Biochemist: What surface does this nanobody cover on its target, prephenate dehydrogenase from Pseudoalteromonas?

Structural biologist: A helical face and the loops beside it. Every structure and outcome here is computed, not measured.

Biochemist: Here are the sequences, numbered straight along each chain rather than by antibody convention.

Target: MNPVIEQLNNNLQLLYRQALDADSQLDALQKSGHGKFSALFKQEAGFSFEAKRFKPYILDIAADVEILSKQESLDKNKLESTVIKLQKVHQLLANFKNK

Starting nanobody: EVQLVESGGGTVQPGGSLRLSCEVSGTIISISYLGWDRQAPGKQRELVATIFADGSILYADSVKGRFAISRDKDKNTVYLEMNNLKPEDTAVYYCDVVYRPVDEETYDVSWGQGTQVTVSS

Computed backbone of the complex, before any changes:
Amino acid sequence: MNPVIEQLNNNLQLLYRQALDADSQLDALQKSGHGKFSALFKQEAGFSFEAKRFKPYILDIAADVEILSKQESLDKNKLESTVIKLQKVHQLLANFKNK
Amino acid sequence: EVQLVESGGGTVQPGGSLRLSCEVSGTIISISYLGWDRQAPGKQRELVATIFADGSILYADSVKGRFAISRDKDKNTVYLEMNNLKPEDTAVYYCDVVYRPVDEETYDVSWGQGTQVTVSS
Repeated sequence: MNPVIEQLNNNLQLLYRQALDADSQLDALQKSGHGKFSALFKQEAGFSFEAKRFKPYILDIAADVEILSKQESLDKNKLESTVIKLQKVHQLLANFKNK
Repeated sequence: EVQLVESGGGTVQPGGSLRLSCEVSGTIISISYLGWDRQAPGKQRELVATIFADGSILYADSVKGRFAISRDKDKNTVYLEMNNLKPEDTAVYYCDVVYRPVDEETYDVSWGQGTQVTVSS
């Protein structure tokens, strides 16, 4: 397995668990009357959609990594965009936990 | 409003099989994906299988070759066929959906209450 793909998959496994925990906390906050949530990322964060939870973003990145893992020669542009998405989600989850 | 109802859980011997079903109901513009997560006692929830709107499928490595996810679009139902079950597959299995609600441009996530799968000798 390509070492870069292995590293991406390891980071995804960690982020997936963190995303599900964060989404559970968001559900609890919504149920306790803390109002409506806006999208977690504004447009132009590199995602073609907006969502109120973390899981859709993690699965979008997972689909990108699956595509990259099947390539005989890594698409450098897609790899870069995938890493950027992963970094943005990681940062947002870290900020969410510190609140 | 979206509701998910899981069924098909139970207790089986190692090597046995189960088929989980999840019926999705409610007013939805579009579905991005349907899938299954699981959570064993004392462990974090983990992905099991996802089927995307375009029909592509993603499995966790621990279940590849043993589990098969499928969708019946006419019934808005997703299935998980679980074969060659092992004690480590014991968990509560949750169905989930990523969808766009009516009158919204933002995707949301809903999941069911879970169905217990127990694999014990």

What about a design with the nanobody replacements E104W and D108Q, both in CDR3? E104 forms a salt bridge with target K52, while D108 only grazes target K52 and R53.

Structural biologist: It ranks worse than the start, our baseline, and has no reliable pose. Removing acidic groups near basic target residues may be the cost.

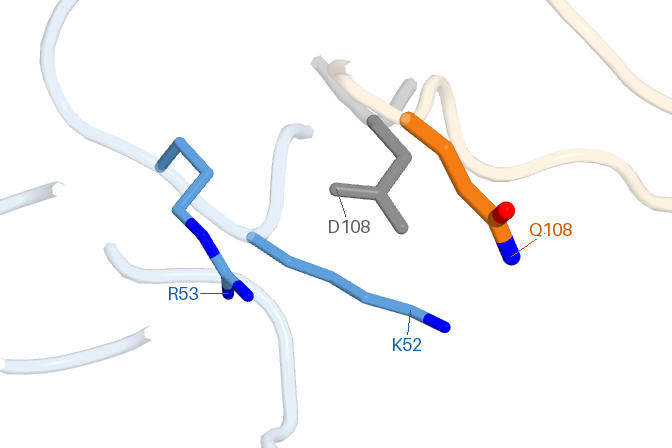
D108Q near target K52 and R53, overlaid on the baseline pose, with the old side chain gray, the new orange and the target blue. Each close-up shows one of several predicted models, with close polar atoms joined by dashes; the text follows the consensus of the predictions, so the two can differ.

Biochemist: And E104K with Y107S? Y107, also in CDR3, rests against target F49 and A51 and makes backbone hydrogen bonds with target E50 and K52.

Structural biologist: That is expected to be a weaker binder. Its placement is uncertain, but the new lysine could repel target K52.

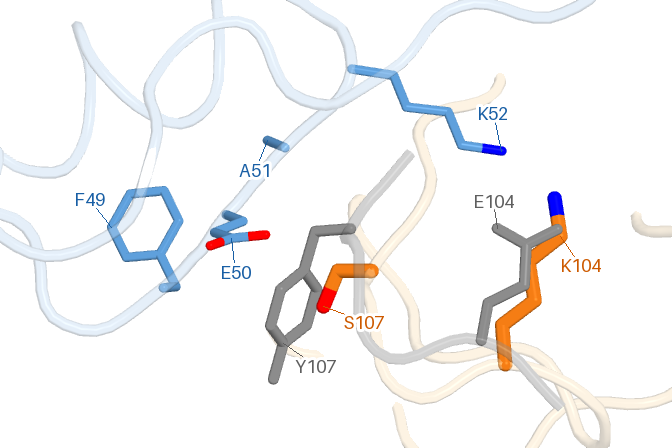
Y107S and E104K overlaid on the baseline pose, with target F49, E50, A51 and K52.

Biochemist: T106S with Y107N? T106 lies against target A39, E50, A51 and K52, next to Y107's backbone pairing.

Structural biologist: The pair is predicted to be harmless. Serine loses target A39 and A51, and asparagine loses target F49, but the backbone bonds survive and probably matter more.

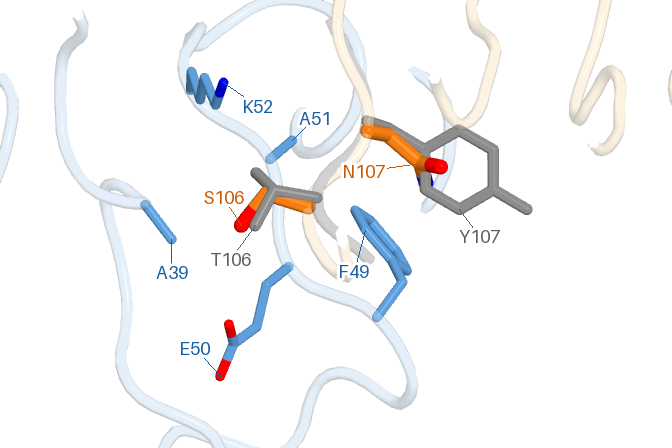
Y107N and T106S with target A39, F49, E50, A51 and K52.

Biochemist: Suppose T106H fills that loop site, and T50W replaces the CDR2 threonine touching target L59.

Structural biologist: The design ranks worse, with no dependable pose. Either larger side chain might crowd the interface.

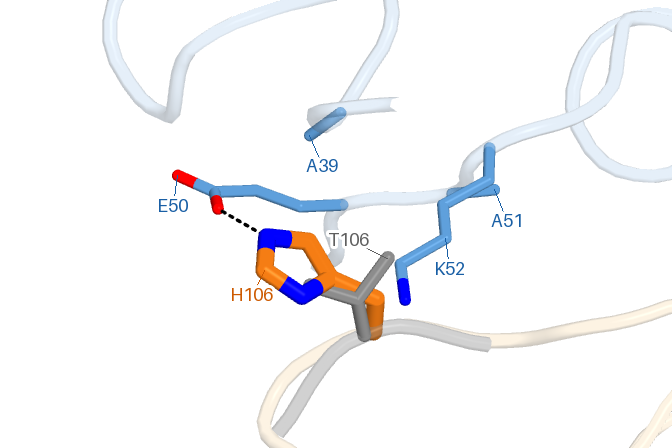
T106H with target A39, E50, A51 and K52.

Biochemist: What about T106V at the same site, with S32R? S32, in CDR1, has no lasting target contact.

Structural biologist: The modelled interaction gets stronger, and this becomes the baseline. Valine keeps threonine's contacts with a less polar surface, while arginine reaches target F49 and forms a salt bridge with target D60. Either could contribute.

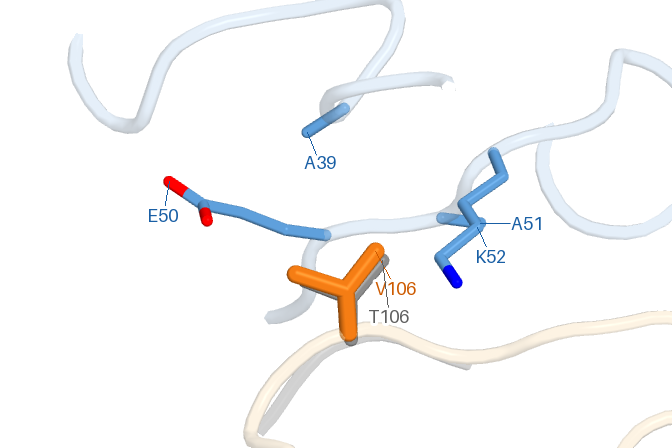
T106V with target A39, E50, A51 and K52.

Biochemist: Then R32K with Y107F, where both old residues touch target F49?

Structural biologist: It ranks about the same, so the baseline stays. Both still touch target F49, and the backbone pairing holds. The bridge to target D60 disappears, suggesting that it and the tyrosine hydroxyl are dispensable.

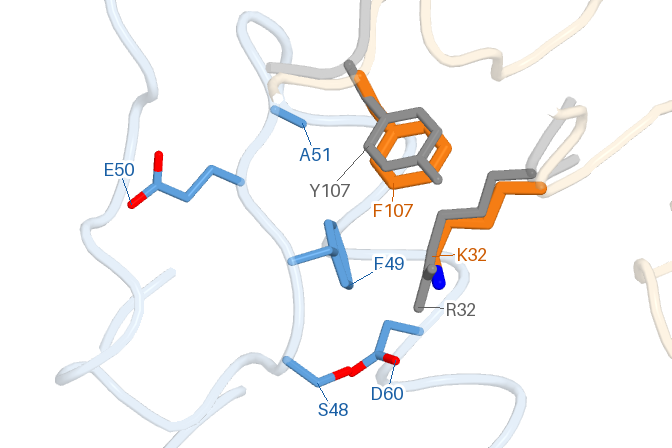
Y107F and R32K with target S48, F49, E50, A51 and D60.

Biochemist: F52Y with D96A? F52 in CDR2 touches target A63, and D96 in CDR3 forms a salt bridge with target K55.

Structural biologist: Together they are predicted to strengthen binding, and both carry forward. Tyrosine adds packing against target L59 and a hydrogen bond to its backbone. Alanine hardly reaches target K55, which nanobody V98 now touches, and R32 loses its bridge. The new contacts may outweigh the lost charge pairs.

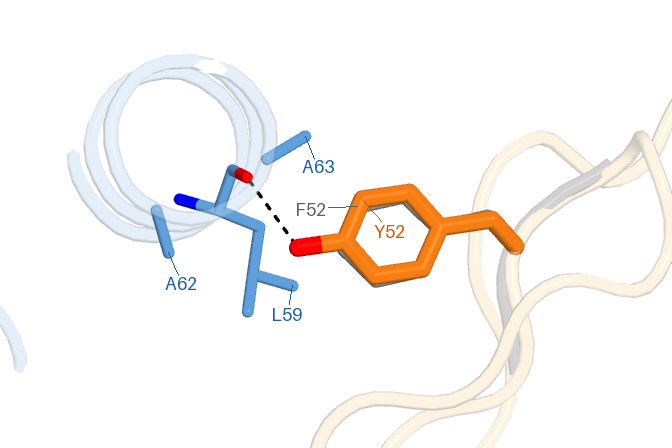
F52Y with target L59, A62 and A63.

Biochemist: Y107H alone, changing the ring against target F49 and A51?

Structural biologist: Predicted binding is essentially unchanged, as is the baseline. Histidine loses target F49, keeps the backbone pairing and adds a hydrogen bond to the backbone of target E50. Main-chain bonding probably explains the tolerance.

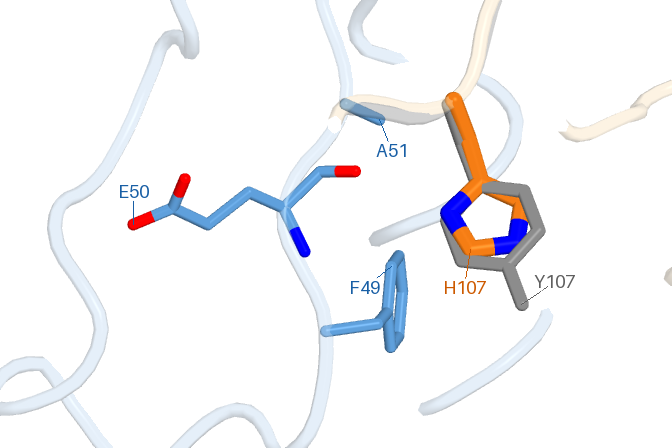
Y107H with target F49, E50 and A51.

Biochemist: T50I with V109P? T50 meets target L59, and V109 in CDR3 lies across target R53, K55 and P56.

Structural biologist: This is predicted to be harmful. Isoleucine only brushes target L59, and proline keeps just target R53. Reduced packing may be responsible, although R32 regains its bridge.

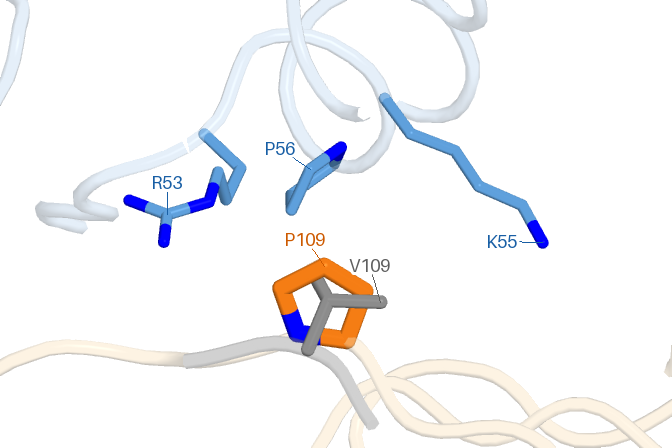
V109P with target R53, K55 and P56.

Biochemist: And T50I with V109A, at those same contacts?

Structural biologist: The modelled interaction gets weaker here too. Isoleucine does contact target L59, but alanine also keeps only target R53. Valine's reach may matter, though T50I could hurt both designs.

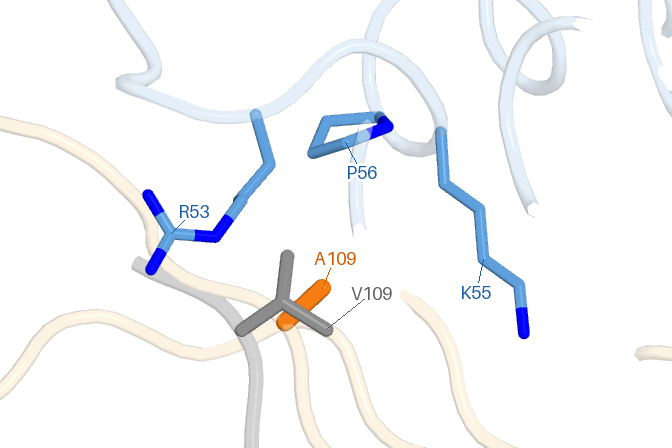
V109A with target R53, K55 and P56.

Biochemist: V98F alone? That CDR3 valine touches target K55 and P56.

Structural biologist: It ranks far worse. The ring reaches target F49, A51 and P56 but leaves K55, and nanobody Y33, T50 and V109 lose contacts. Its bulk probably disturbs the surrounding fit.

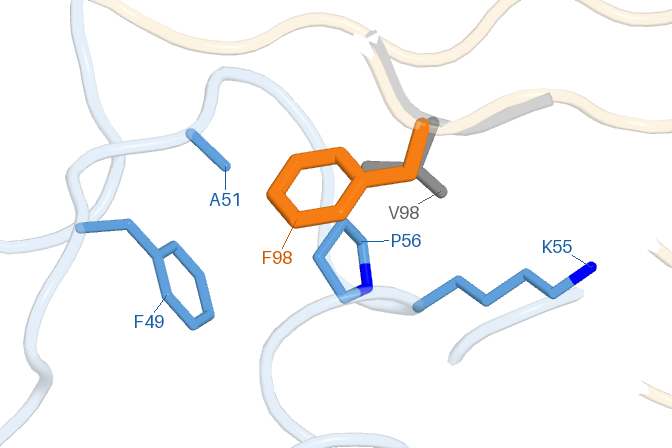
V98F with target F49, A51, K55 and P56.

Biochemist: Y33I? This CDR1 tyrosine lies against target P56 and L59 and hydrogen-bonds to the P56 backbone.

Structural biologist: That is expected to be a much stronger binder and becomes the baseline. Isoleucine touches only target L59, while nanobody R32 gains a hydrogen bond to target S48 and nanobody L58 reaches target E66. Other contacts fade, so the size of the gain is hard to explain; perhaps a smaller side chain lets the nanobody settle better.

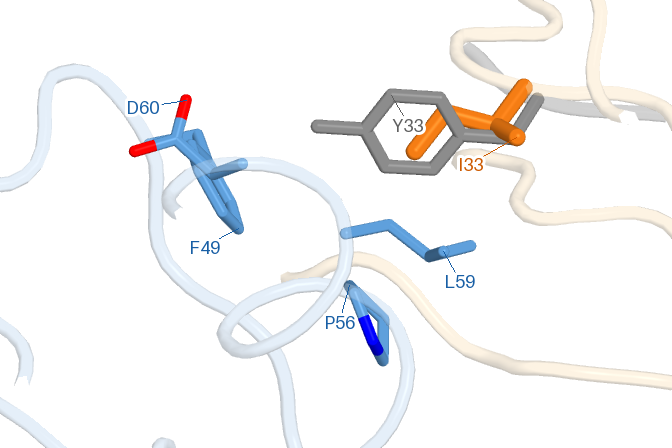
Y33I with target F49, P56, L59 and D60.

Biochemist: Y52S with E104D? The tyrosine holds target L59 and A63, and the glutamate pairs with target K52.

Structural biologist: The design ranks far worse. Aspartate keeps the salt bridge, but serine makes no stable contact, so the missing ring is the likelier cause.

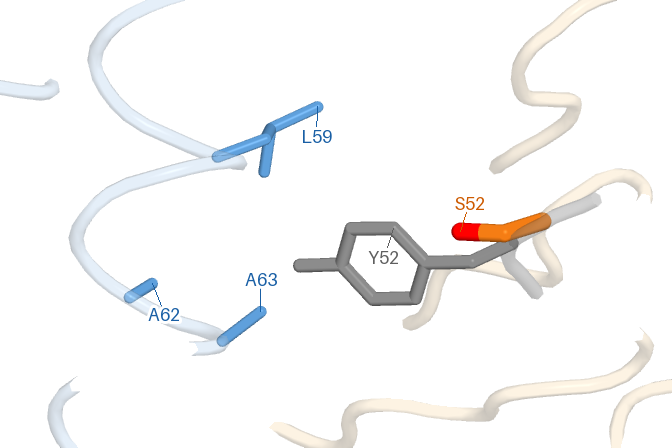
Y52S with target L59, A62 and A63.

Biochemist: V106I with V109P? V106 sits against target A39 and E50 through K52, and V109 against target R53 and P56.

Structural biologist: They are predicted to weaken binding greatly. Isoleucine loses target A39, and proline loses target P56. Either may spoil the fit of CDR3.

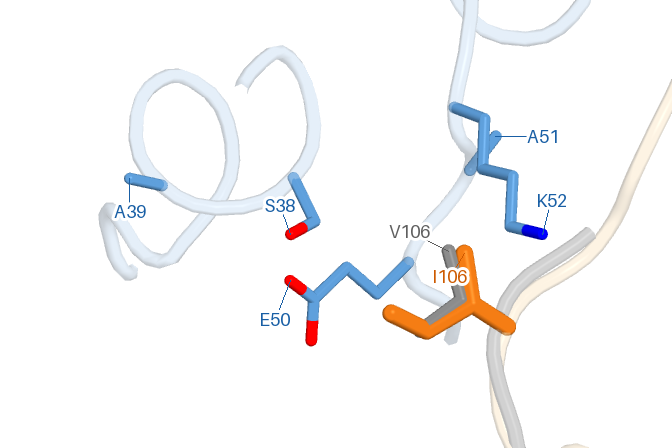
V106I with target S38, A39, E50, A51 and K52.

Biochemist: R32A with I33S? R32 engages target S48 and F49, and I33 touches target L59.

Structural biologist: The modelled interaction gets much weaker. Alanine loses contact, and serine scarcely meets target L59. Both are probably too short to keep CDR1 engaged.

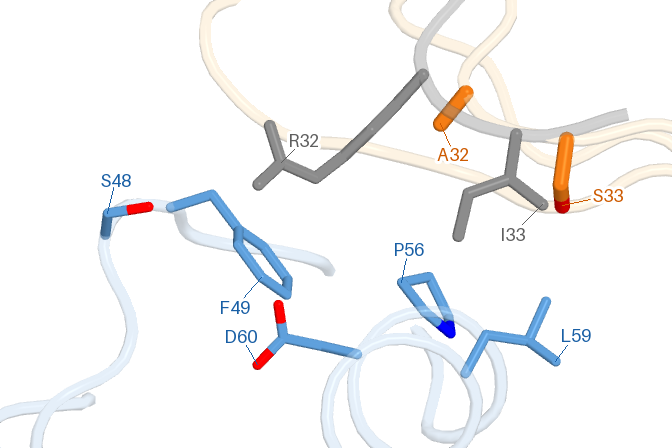
R32A and I33S with target S48, F49, P56, L59 and D60.

Biochemist: Y52R with Y107R, replacing the rings against target L59 and A63 and against target F49 and A51?

Structural biologist: It ranks far worse. R107 preserves the earlier contacts, while R52 keeps the hydrogen bond but loses the packing. That loss, or extra positive charge near the target's basic residues, could explain it.

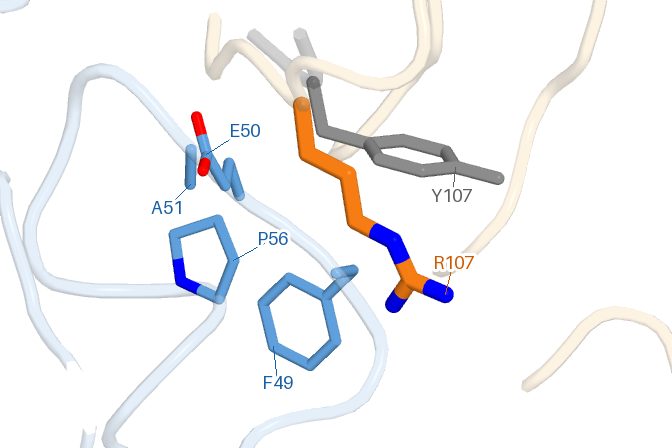
Y107R with target F49, E50, A51 and P56.

Biochemist: R32F with V98W? The arginine contacts target S48 and F49, and the valine target P56.

Structural biologist: This is expected to be a far weaker binder, and no trustworthy pose emerges. Crowding at nanobody position 98 would fit the V98F result, though R32F may contribute.

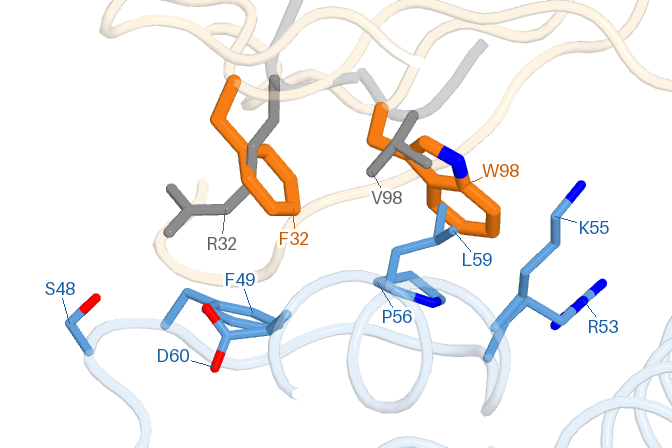
V98W and R32F with target S48, F49, R53, K55, P56, L59 and D60.

Biochemist: T50W with Y52F? T50 now just skims target L59, while Y52 packs against it and bonds to its backbone.

Structural biologist: The pair ranks worse. Tryptophan reaches target K55 and L59, but nanobody L47 loses that leucine, and phenylalanine packs without the hydrogen bond. Crowding or the missing hydroxyl could be responsible.

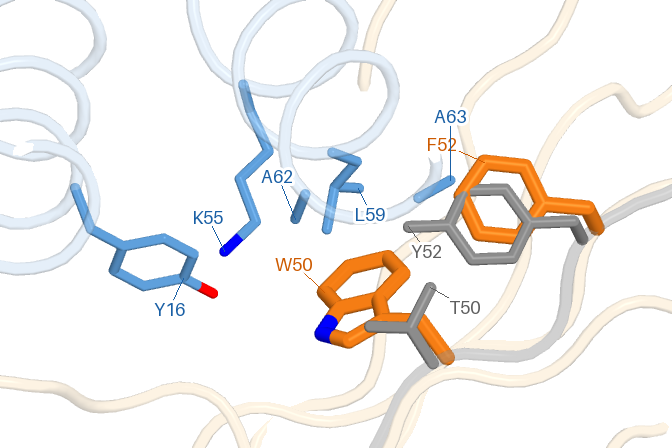
Y52F and T50W with target Y16, K55, L59, A62 and A63.

Biochemist: Which design is best overall?

Structural biologist: The one carrying S32R, Y33I, F52Y, D96A and T106V. It ranks far better than the start, with a confidently predicted interface.

Its sequence: EVQLVESGGGTVQPGGSLRLSCEVSGTIISIRILGWDRQAPGKQRELVATIYADGSILYADSVKGRFAISRDKDKNTVYLEMNNLKPEDTAVYYCAVVYRPVDEEVYDVSWGQGTQVTVSS

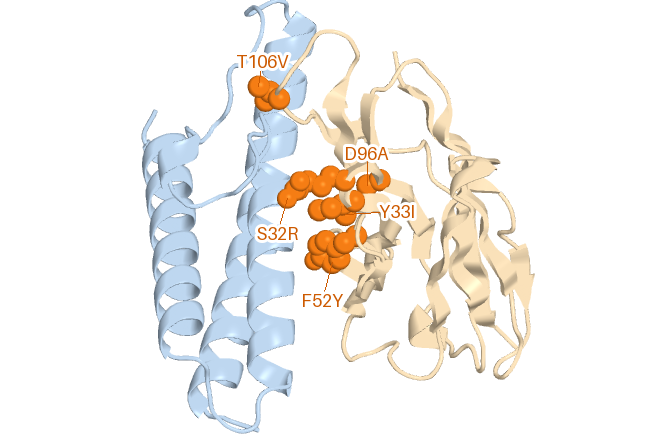
The final complex, with the target pale blue, the nanobody pale orange and the changed side chains as orange spheres.

Biochemist: So what does this target want from a binder?

Structural biologist: Along the helix bearing target P56, L59 and A63, the predictions favor compact hydrophobic residues, I33, V98 and V109, with Y52 supplying both a ring and a hydrogen bond. Against the target loop, they favor a long basic residue at nanobody position 32, valine at 106, an acid at 104 for target K52, and backbone pairing at 107, where several side chains serve.

The nanobody's framework residues D37, R45, L47 and W111 cover target Y16, L20, K55 and L59, though their importance is untested. The predictions argue against aromatic bulk at nanobody position 98. Less certainly, because those replacements come in pairs, they disfavor enlarging 50 or 106, stripping back CDR1, losing the ring at 52, and putting alanine or proline at 109.